Student: The target is a TonB C-terminal domain-containing protein from Rubricoccus marinus, and the binder is a nanobody.

Target sequence: MAPVDPRDQPLADWNAVADSVGYPELARRARIEATVPATVRLDARGRAARVEVSSASAIHVMLRDAAEDGLKSAVYEPAQRGTNPFAGDVDVVVIFRSRLCGTPVRF

Starting nanobody: QVQLQESGGGLVQAGGSLRLSCAASGNLFSGNAMGWYRQAPGKERELVAGITSDGSTVYADSVKGRFTISRDNAKNTVYLQMNSLKPEDTAVYYCAVNRSPTIINVRNPDYWGQGTQVTVSS

Structure prediction before any mutation:
């Protein structure tokens, strides 16, 4: 079975999207970490009409909000059928892991 | 030019184990999240496990506790250790690269390998 044709799916520069998300400095220093599933619902222009992030209780609100805000503000290319763009969804997992050396930061 | 090469698939009895490997070119591997995906006949391709450039992992609920993803950055290789295999794990398994250190695309990563068949008999 062949992989999905990338023209039928939304595209992005995922490094640029990661830069838009950002790891809140307070959360990073406190070693607040999460794996955040999200769906970006794009319109036919590639704009994030809605971002739905996981509401799992283990995900701290700072990271949930950072993922939502960053994914909504990022730049995408819409899904295309031939040369015709159409609305489509992108499912992603945004991963926040702190790599601070030494003693964890305390509040 | 082949930039992602999976190996280690095959036929195994239920309860058995397999280890998949994926060798990647350095320019695709370095700084990027890697993932294992699978597609069973008649089903959509799904993320099985992902690993960020710094080694953080994510797993599908259906494989948690049974599968382990790891990476060896010196060898530009990502692995999937699959234990306690079930017939439901039968699929083509694909290695893939997400051109992001921290974001894994669940369905449509940026580059795919060719896939390796895993068949789990009852």
């Amino acid at each position: 079975m062949a992989p999905v044709d990338p023209r039928d799916q939304p595209l992005a520069d995922w490094n640029a999207v990661a830069d838009s998300v950002g790891y809140p400095e307070l959360a990073r220093r406190a070693r607040i970490e999460a794996t955040v599933p999200a769906t970006v619902r794009l319109d036919a222009r590639g704009r994030a009409a809605r971002v739905e992030v996981s509401s799992a209780s283990a995900i701290h609100v700072m990271l949930r909000d950072a993922a939502e805000d960053g994914l909504k503000s990022a730049v995408y290319e819409p899904a295309q059928r031939g040369t015709n763009p159409f609305a489509g969804d992108v499912d992603v997992v945004v991963i926040f892991r702190s790599r601070l050396c030494g003693t964890p930061v305390r509040f | 030019q082949v930039q992602l090469q999976e190996s280690g698939g095959g036929l195994v009895q239920a309860g058995g184990s397999l280890r998949l490997s994926c060798a990647a070119s350095g320019n695709l591997f370095s700084g990027n999240a890697m993932g294992w995906y699978r597609q069973a006949p008649g089903k959509e391709r799904e993320l099985v496990a992902g690993i960020t450039s710094d080694g953080s992992t994510v797993y599908a609920d259906s494989v948690k506790g049974r599968f382990t993803i790891s990476r060896d950055n010196a060898k530009n290789t990502v692995y999937l250790q699959m234990n306690s295999l079930k017939p439901e794990d039968t699929a083509v398994y694909y290695c893939a690269v997400n051109r992001s250190p921290t974001i894994i695309n669940v369905r449509n990563p940026d580059y795919w390998g060719q896939g390796t068949q895993v068949t789990v008999s009852s």

Where do they meet?

Tutor: The target's site combines helical residues W14, N15, V17, A18 and D19, strand residues T35 and D91 to I95, and loop residues Q9, R97 and R99. The binder's CDR3 pairs with the D91 to I95 strand, with CDR2 alongside. Numbering is sequential, not an antibody scheme. Structures and effects alike come from comparing computed models, not from measurement.

Student: Each trial builds on the best design so far, the template. What about binder D54->E with D110->I?

Tutor: Predicted affinity is lower. In CDR2, E54 keeps the salt bridge to target R99. In CDR3, I110 loses the aspartate's faint contact with target W14, and binder W112 leaves target P3. Neither substitution can be blamed alone.

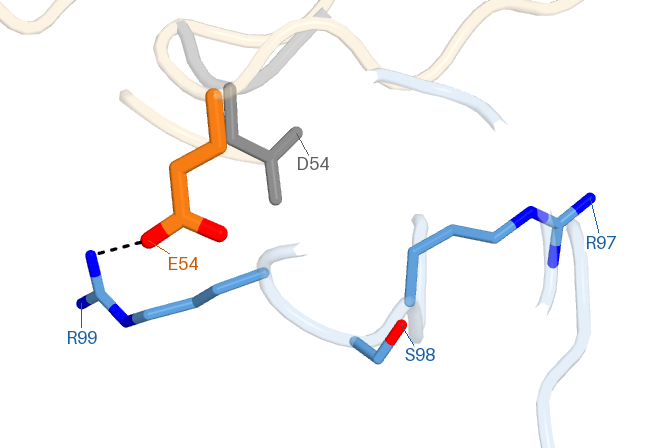
D54->E near target R97, S98 and R99, with the old side chain gray, the new one orange and target residues blue. These views use one predicted model apiece and draw its polar contacts as dashes; the text counts only contacts that most of the models share.

Student: And T52->I in CDR2?

Tutor: It is predicted to boost binding and enters the template. Both residues rest against target I95, but the fully nonpolar isoleucine probably suits that hydrophobic neighbor better. Binder S100 also gains a hydrogen bond to the target's W14 backbone, and binder P101 settles against target A18.

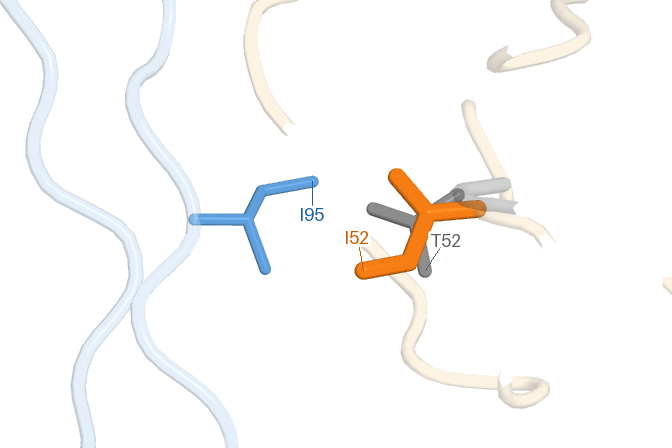
T52->I beside target I95.

Student: What does G55->N do in the same loop?

Tutor: Predicted affinity is essentially unchanged, so the template stays. Neither residue makes lasting contact with the target.

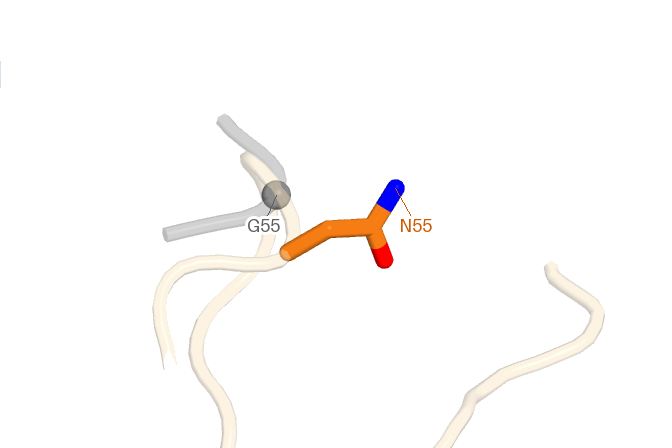
G55->N, with no target residue near enough to draw.

Student: Suppose CDR3 takes T102->W, V106->N and D110->W.

Tutor: The predicted effect is strongly negative, and the complex cannot be modelled reliably. In the template, binder T102 and V106 make backbone hydrogen bonds with target I95 and D91, and V106 lies against target V92. Added bulk or lost hydrophobic contact might upset this pairing, but the cause is unresolved.

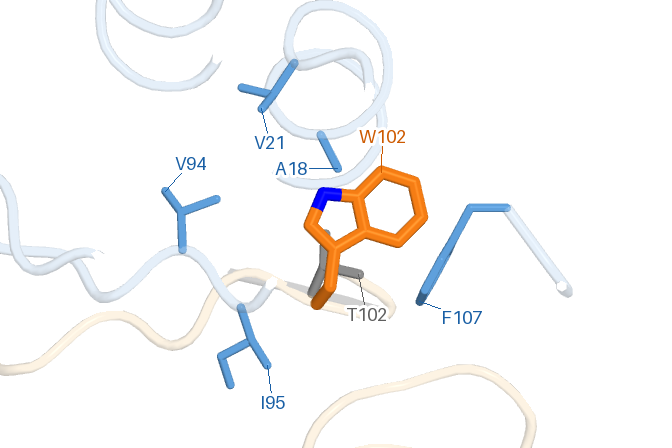
T102->W among target A18, V21, V94 and I95.

Student: How about I52->M, R107->N and D110->R?

Tutor: Together they are predicted to diminish binding greatly, leaving no trustworthy arrangement. Asparagine lacks the charge for binder R107's salt bridge to target D91, and methionine changes the shape facing target I95. Either could matter, as could position 110.

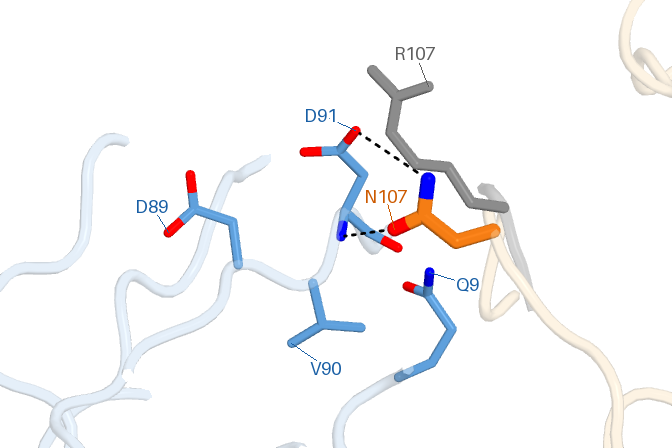
R107->N near target Q9, D89, V90 and D91.

Student: And S100->R alone, in CDR3?

Tutor: Predicted affinity is far lower, and the binder's placement becomes uncertain. The small serine sits against target W14 and hydrogen-bonds to its backbone. A long, charged arginine probably cannot fit there.

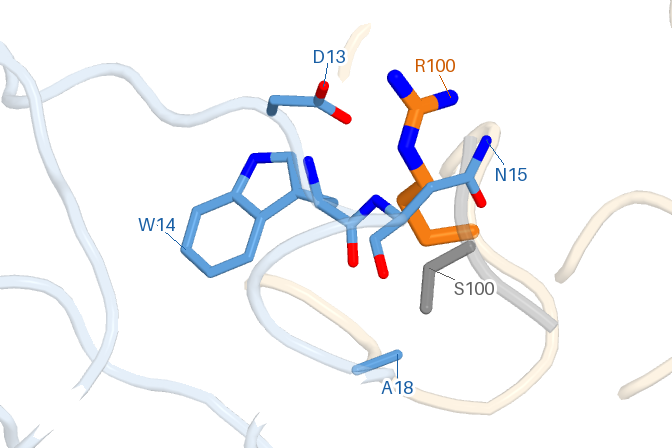
S100->R near target D13, W14, N15 and A18.

Student: What if the binder takes S56->I, N105->I and V106->I?

Tutor: The predicted effect is negative. I56 touches target R97 as serine does, I105 turns a glancing contact with target W14 into a closer one, and I106 adds target V93 while keeping D91 and V92. These contacts do not explain the decline, but more hydrophobic contact is evidently no guarantee of improvement.

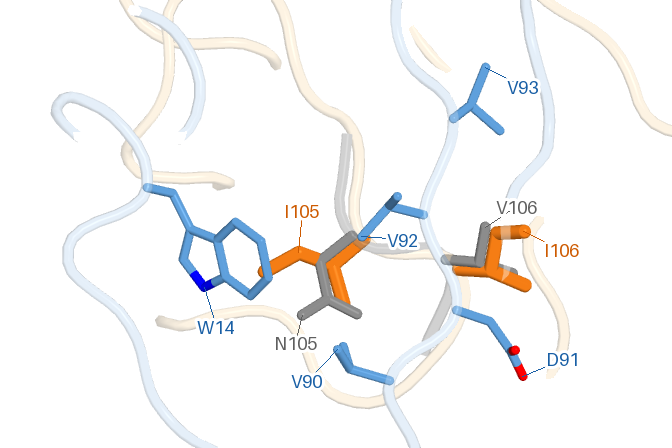
V106->I and N105->I near target W14 and V90 to V93.

Student: What does D110->R do by itself?

Tutor: It is predicted to diminish binding. The binder shifts, and position 110 grazes target P6 instead of W14, although binder N108 gains a hydrogen bond to target Q9. Since the aspartate hardly meets the target, its role may be indirect, perhaps supporting the loop's shape.

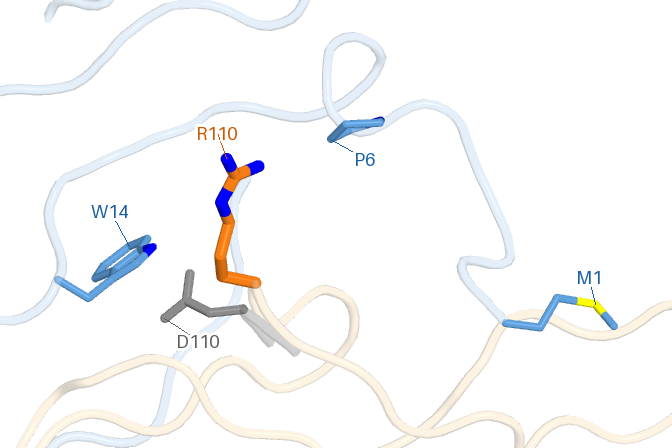
D110->R with target M1, P6 and W14.

Student: Take T102->N with N105->I.

Tutor: Predicted affinity is lower. N102 adds a side-chain hydrogen bond to the target's I95 backbone, and I105 nestles against target W14 and V92. Binder V58 also reaches target I95, but binder S100 loses its hydrogen bond to target W14. That loss may offset the gains.

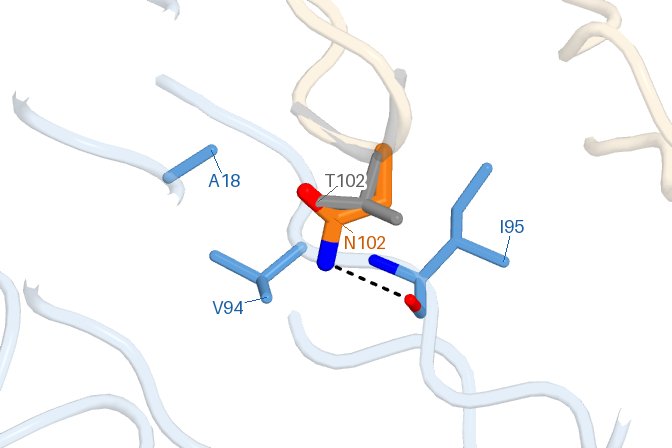
T102->N beside target A18, V94 and I95.

Student: And T102->V with N108->V, both in CDR3?

Tutor: The pair has a negative predicted effect. V102 keeps the backbone pairing and adds nonpolar contact with target I95, while V108 meets target Q9 as asparagine does. Binder S100's hydrogen bond disappears again, a possible cause that cannot be assigned to either valine.

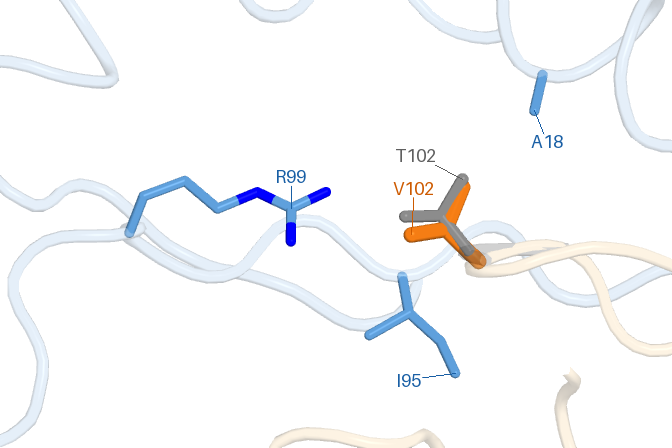
T102->V near target A18, I95 and R99.

Student: What about I103->Q, in the middle of that loop?

Tutor: This is predicted to diminish binding sharply, and no dependable complex emerges. Isoleucine fills a hydrophobic pocket between helix and strand, lined by target W14, V17, A18, V92 and V94. Glutamine would probably bury a polar amide there with few hydrogen-bonding partners.

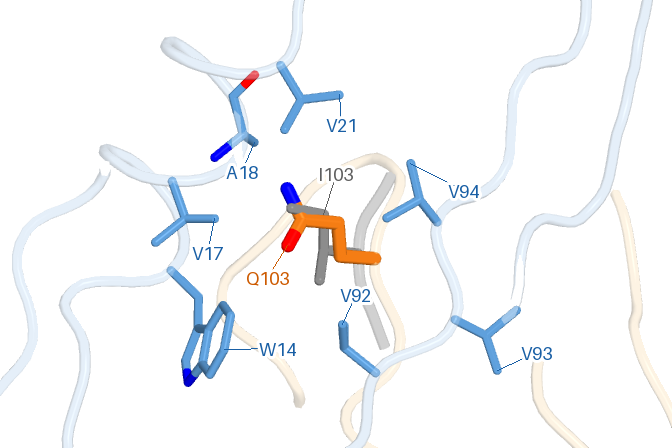
I103->Q among target W14, V17, A18, V92 and V94.

Student: How does D54->E fare with N105->Q?

Tutor: Predicted affinity is higher, and both join the template. Binder D54 by now only brushes target R97 and R99, whereas the longer E54 lies against R97. Q105 reaches target W14, making close contact and a hydrogen bond where asparagine only skims it. Binder V58 also gains target I95. Extra reach plausibly helps, though neither substitution is tested alone.

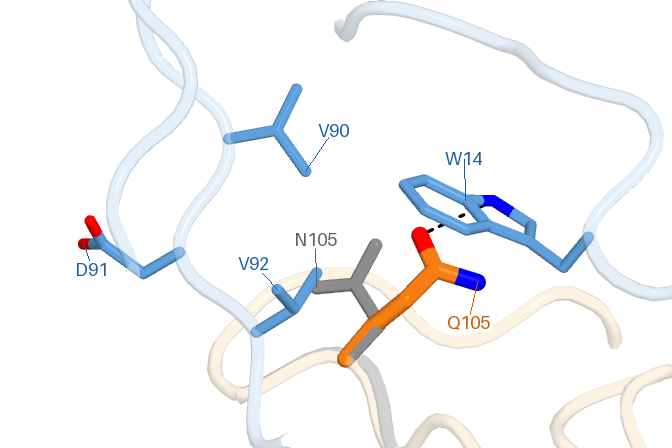
N105->Q near target W14, V90, D91 and V92.

Student: Now T102->Q with D110->V?

Tutor: The predicted effect is strongly negative. Q102 keeps the backbone pairing with target I95, touches V94 and hydrogen-bonds to the G22 backbone. Position 110 trades faint contacts with target A12 and W14 for equally faint ones with Q9 and L11. This does not explain so large a drop, though every design lacking binder D110 has fared worse.

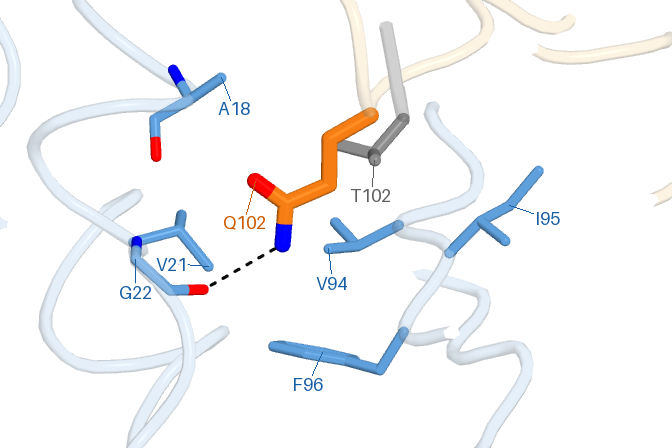
T102->Q near target A18, G22, V94 and I95.

Student: And T102->R alone?

Tutor: Predicted affinity holds about level, so the template keeps threonine. Arginine preserves the backbone pairing, leans on target A18 and hydrogen-bonds to its backbone. Meanwhile binder S56, I103 and W112 lose contact with target R97, V94 and P3, respectively. Gains and losses may cancel, so length alone seems tolerable here.

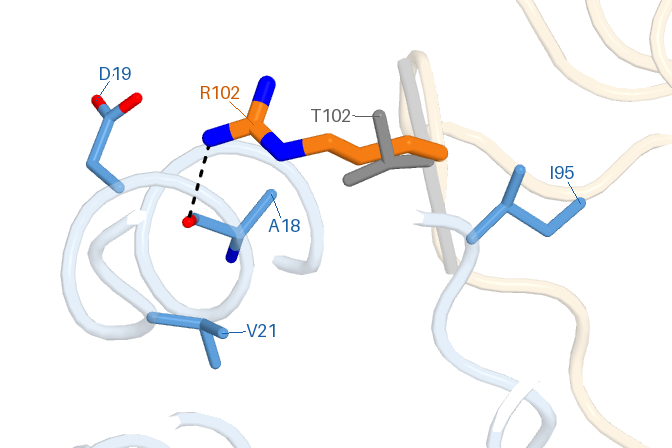
T102->R near target A18, D19, V21 and I95.

Student: What happens with S100->A and I103->V?

Tutor: They are predicted to diminish binding. A100 still touches target W14, and binder Y94 gains target P3, but the shorter V103 no longer reaches target V17 or V94. An underfilled pocket is a plausible reason, though losing the serine hydroxyl may contribute.

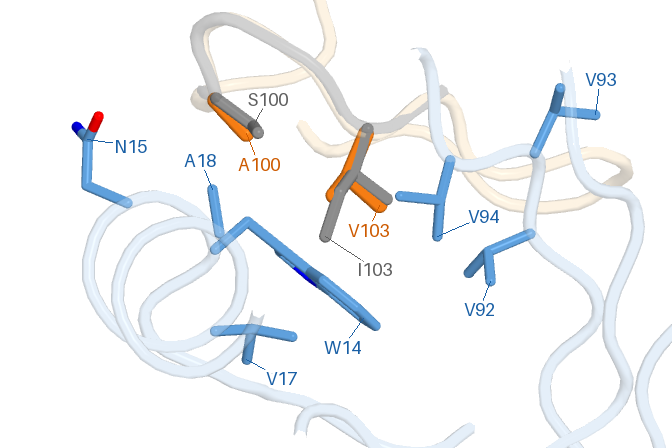
I103->V and S100->A near target W14, V17, A18, V92 and V94.

Student: What about the binder's R99->F, in CDR3?

Tutor: The predicted effect is neutral, and it is not kept. Both residues hydrogen-bond to target N15 backbone to backbone, which needs no particular side chain.

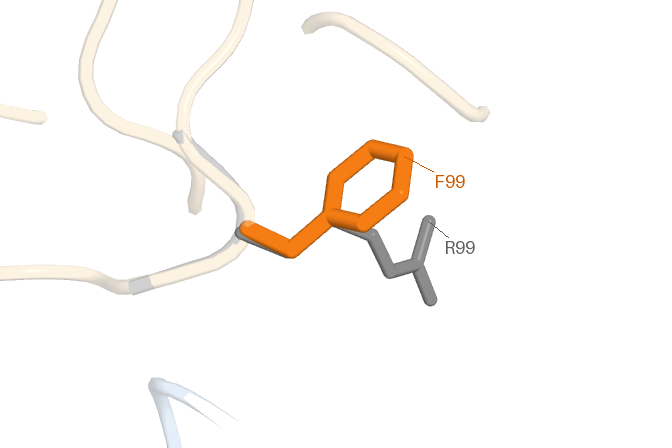
R99->F, with no target residue close enough to show.

Student: And binder S56->G, P101->Y and T102->N together?

Tutor: This combination is predicted to boost binding and becomes the template. Proline only grazes target N15 and A18, whereas Y101 lies along N15, A18 and D19, hydrogen-bonding to the backbones of A18 and D19 and to the D19 side chain. Its own backbone bonds to target N15. N102 again adds a bond to the target's I95 backbone.

G56 loosens the contact with target R97, while binder T57 gains a backbone hydrogen bond to target T35 and binder V58 meets target V93. Binder R99 loses its bond to target N15, and binder R45 and W112 leave target P3. The tyrosine looks influential, but no trial isolates it.

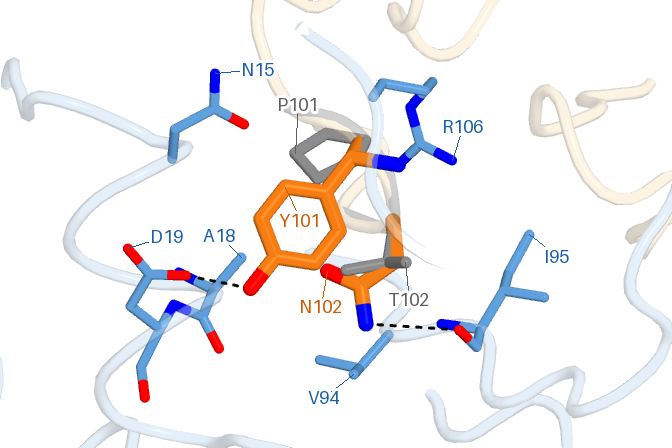
P101->Y and T102->N near target N15, A18, D19, V94 and I95.

Student: Which design is best overall?

Tutor: This one, carrying T52->I, D54->E, S56->G, P101->Y, T102->N and N105->Q. Its interface is modelled with confidence, and its predicted affinity is far higher than the starting nanobody's.

Final nanobody: QVQLQESGGGLVQAGGSLRLSCAASGNLFSGNAMGWYRQAPGKERELVAGIISEGGTVYADSVKGRFTISRDNAKNTVYLQMNSLKPEDTAVYYCAVNRSYNIIQVRNPDYWGQGTQVTVSS

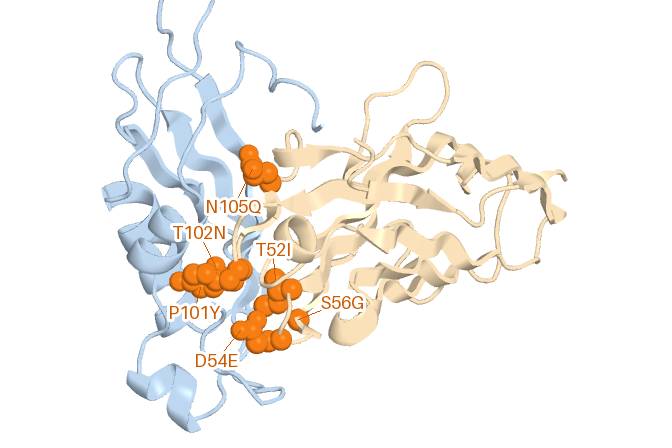
The whole final complex, with the target pale blue, the binder pale orange and side chains that differ from the start as orange spheres.

Student: So what does this target want from a binder?

Tutor: The predictions favor a CDR3 whose positions 102, 104 and 106 pair backbones with target I95, V93 and D91. They favor isoleucine at binder 103 to fill the hydrophobic pocket, a small serine at 100 beside target W14, and isoleucine at 52 against target I95. The best design also keeps binder R107's salt bridge to target D91.

With less certainty, since they arrive in combinations, the predictions favor binder side chains that reach hydrogen-bonding partners: Y101 along the target helix, N102 by the strand and Q105 at target W14. Binder 55 and 99 tolerate the substitutions tried. The models argue against a polar residue at binder 103, a bulky, charged one at 100, replacing D110, and assuming that extra contacts must help.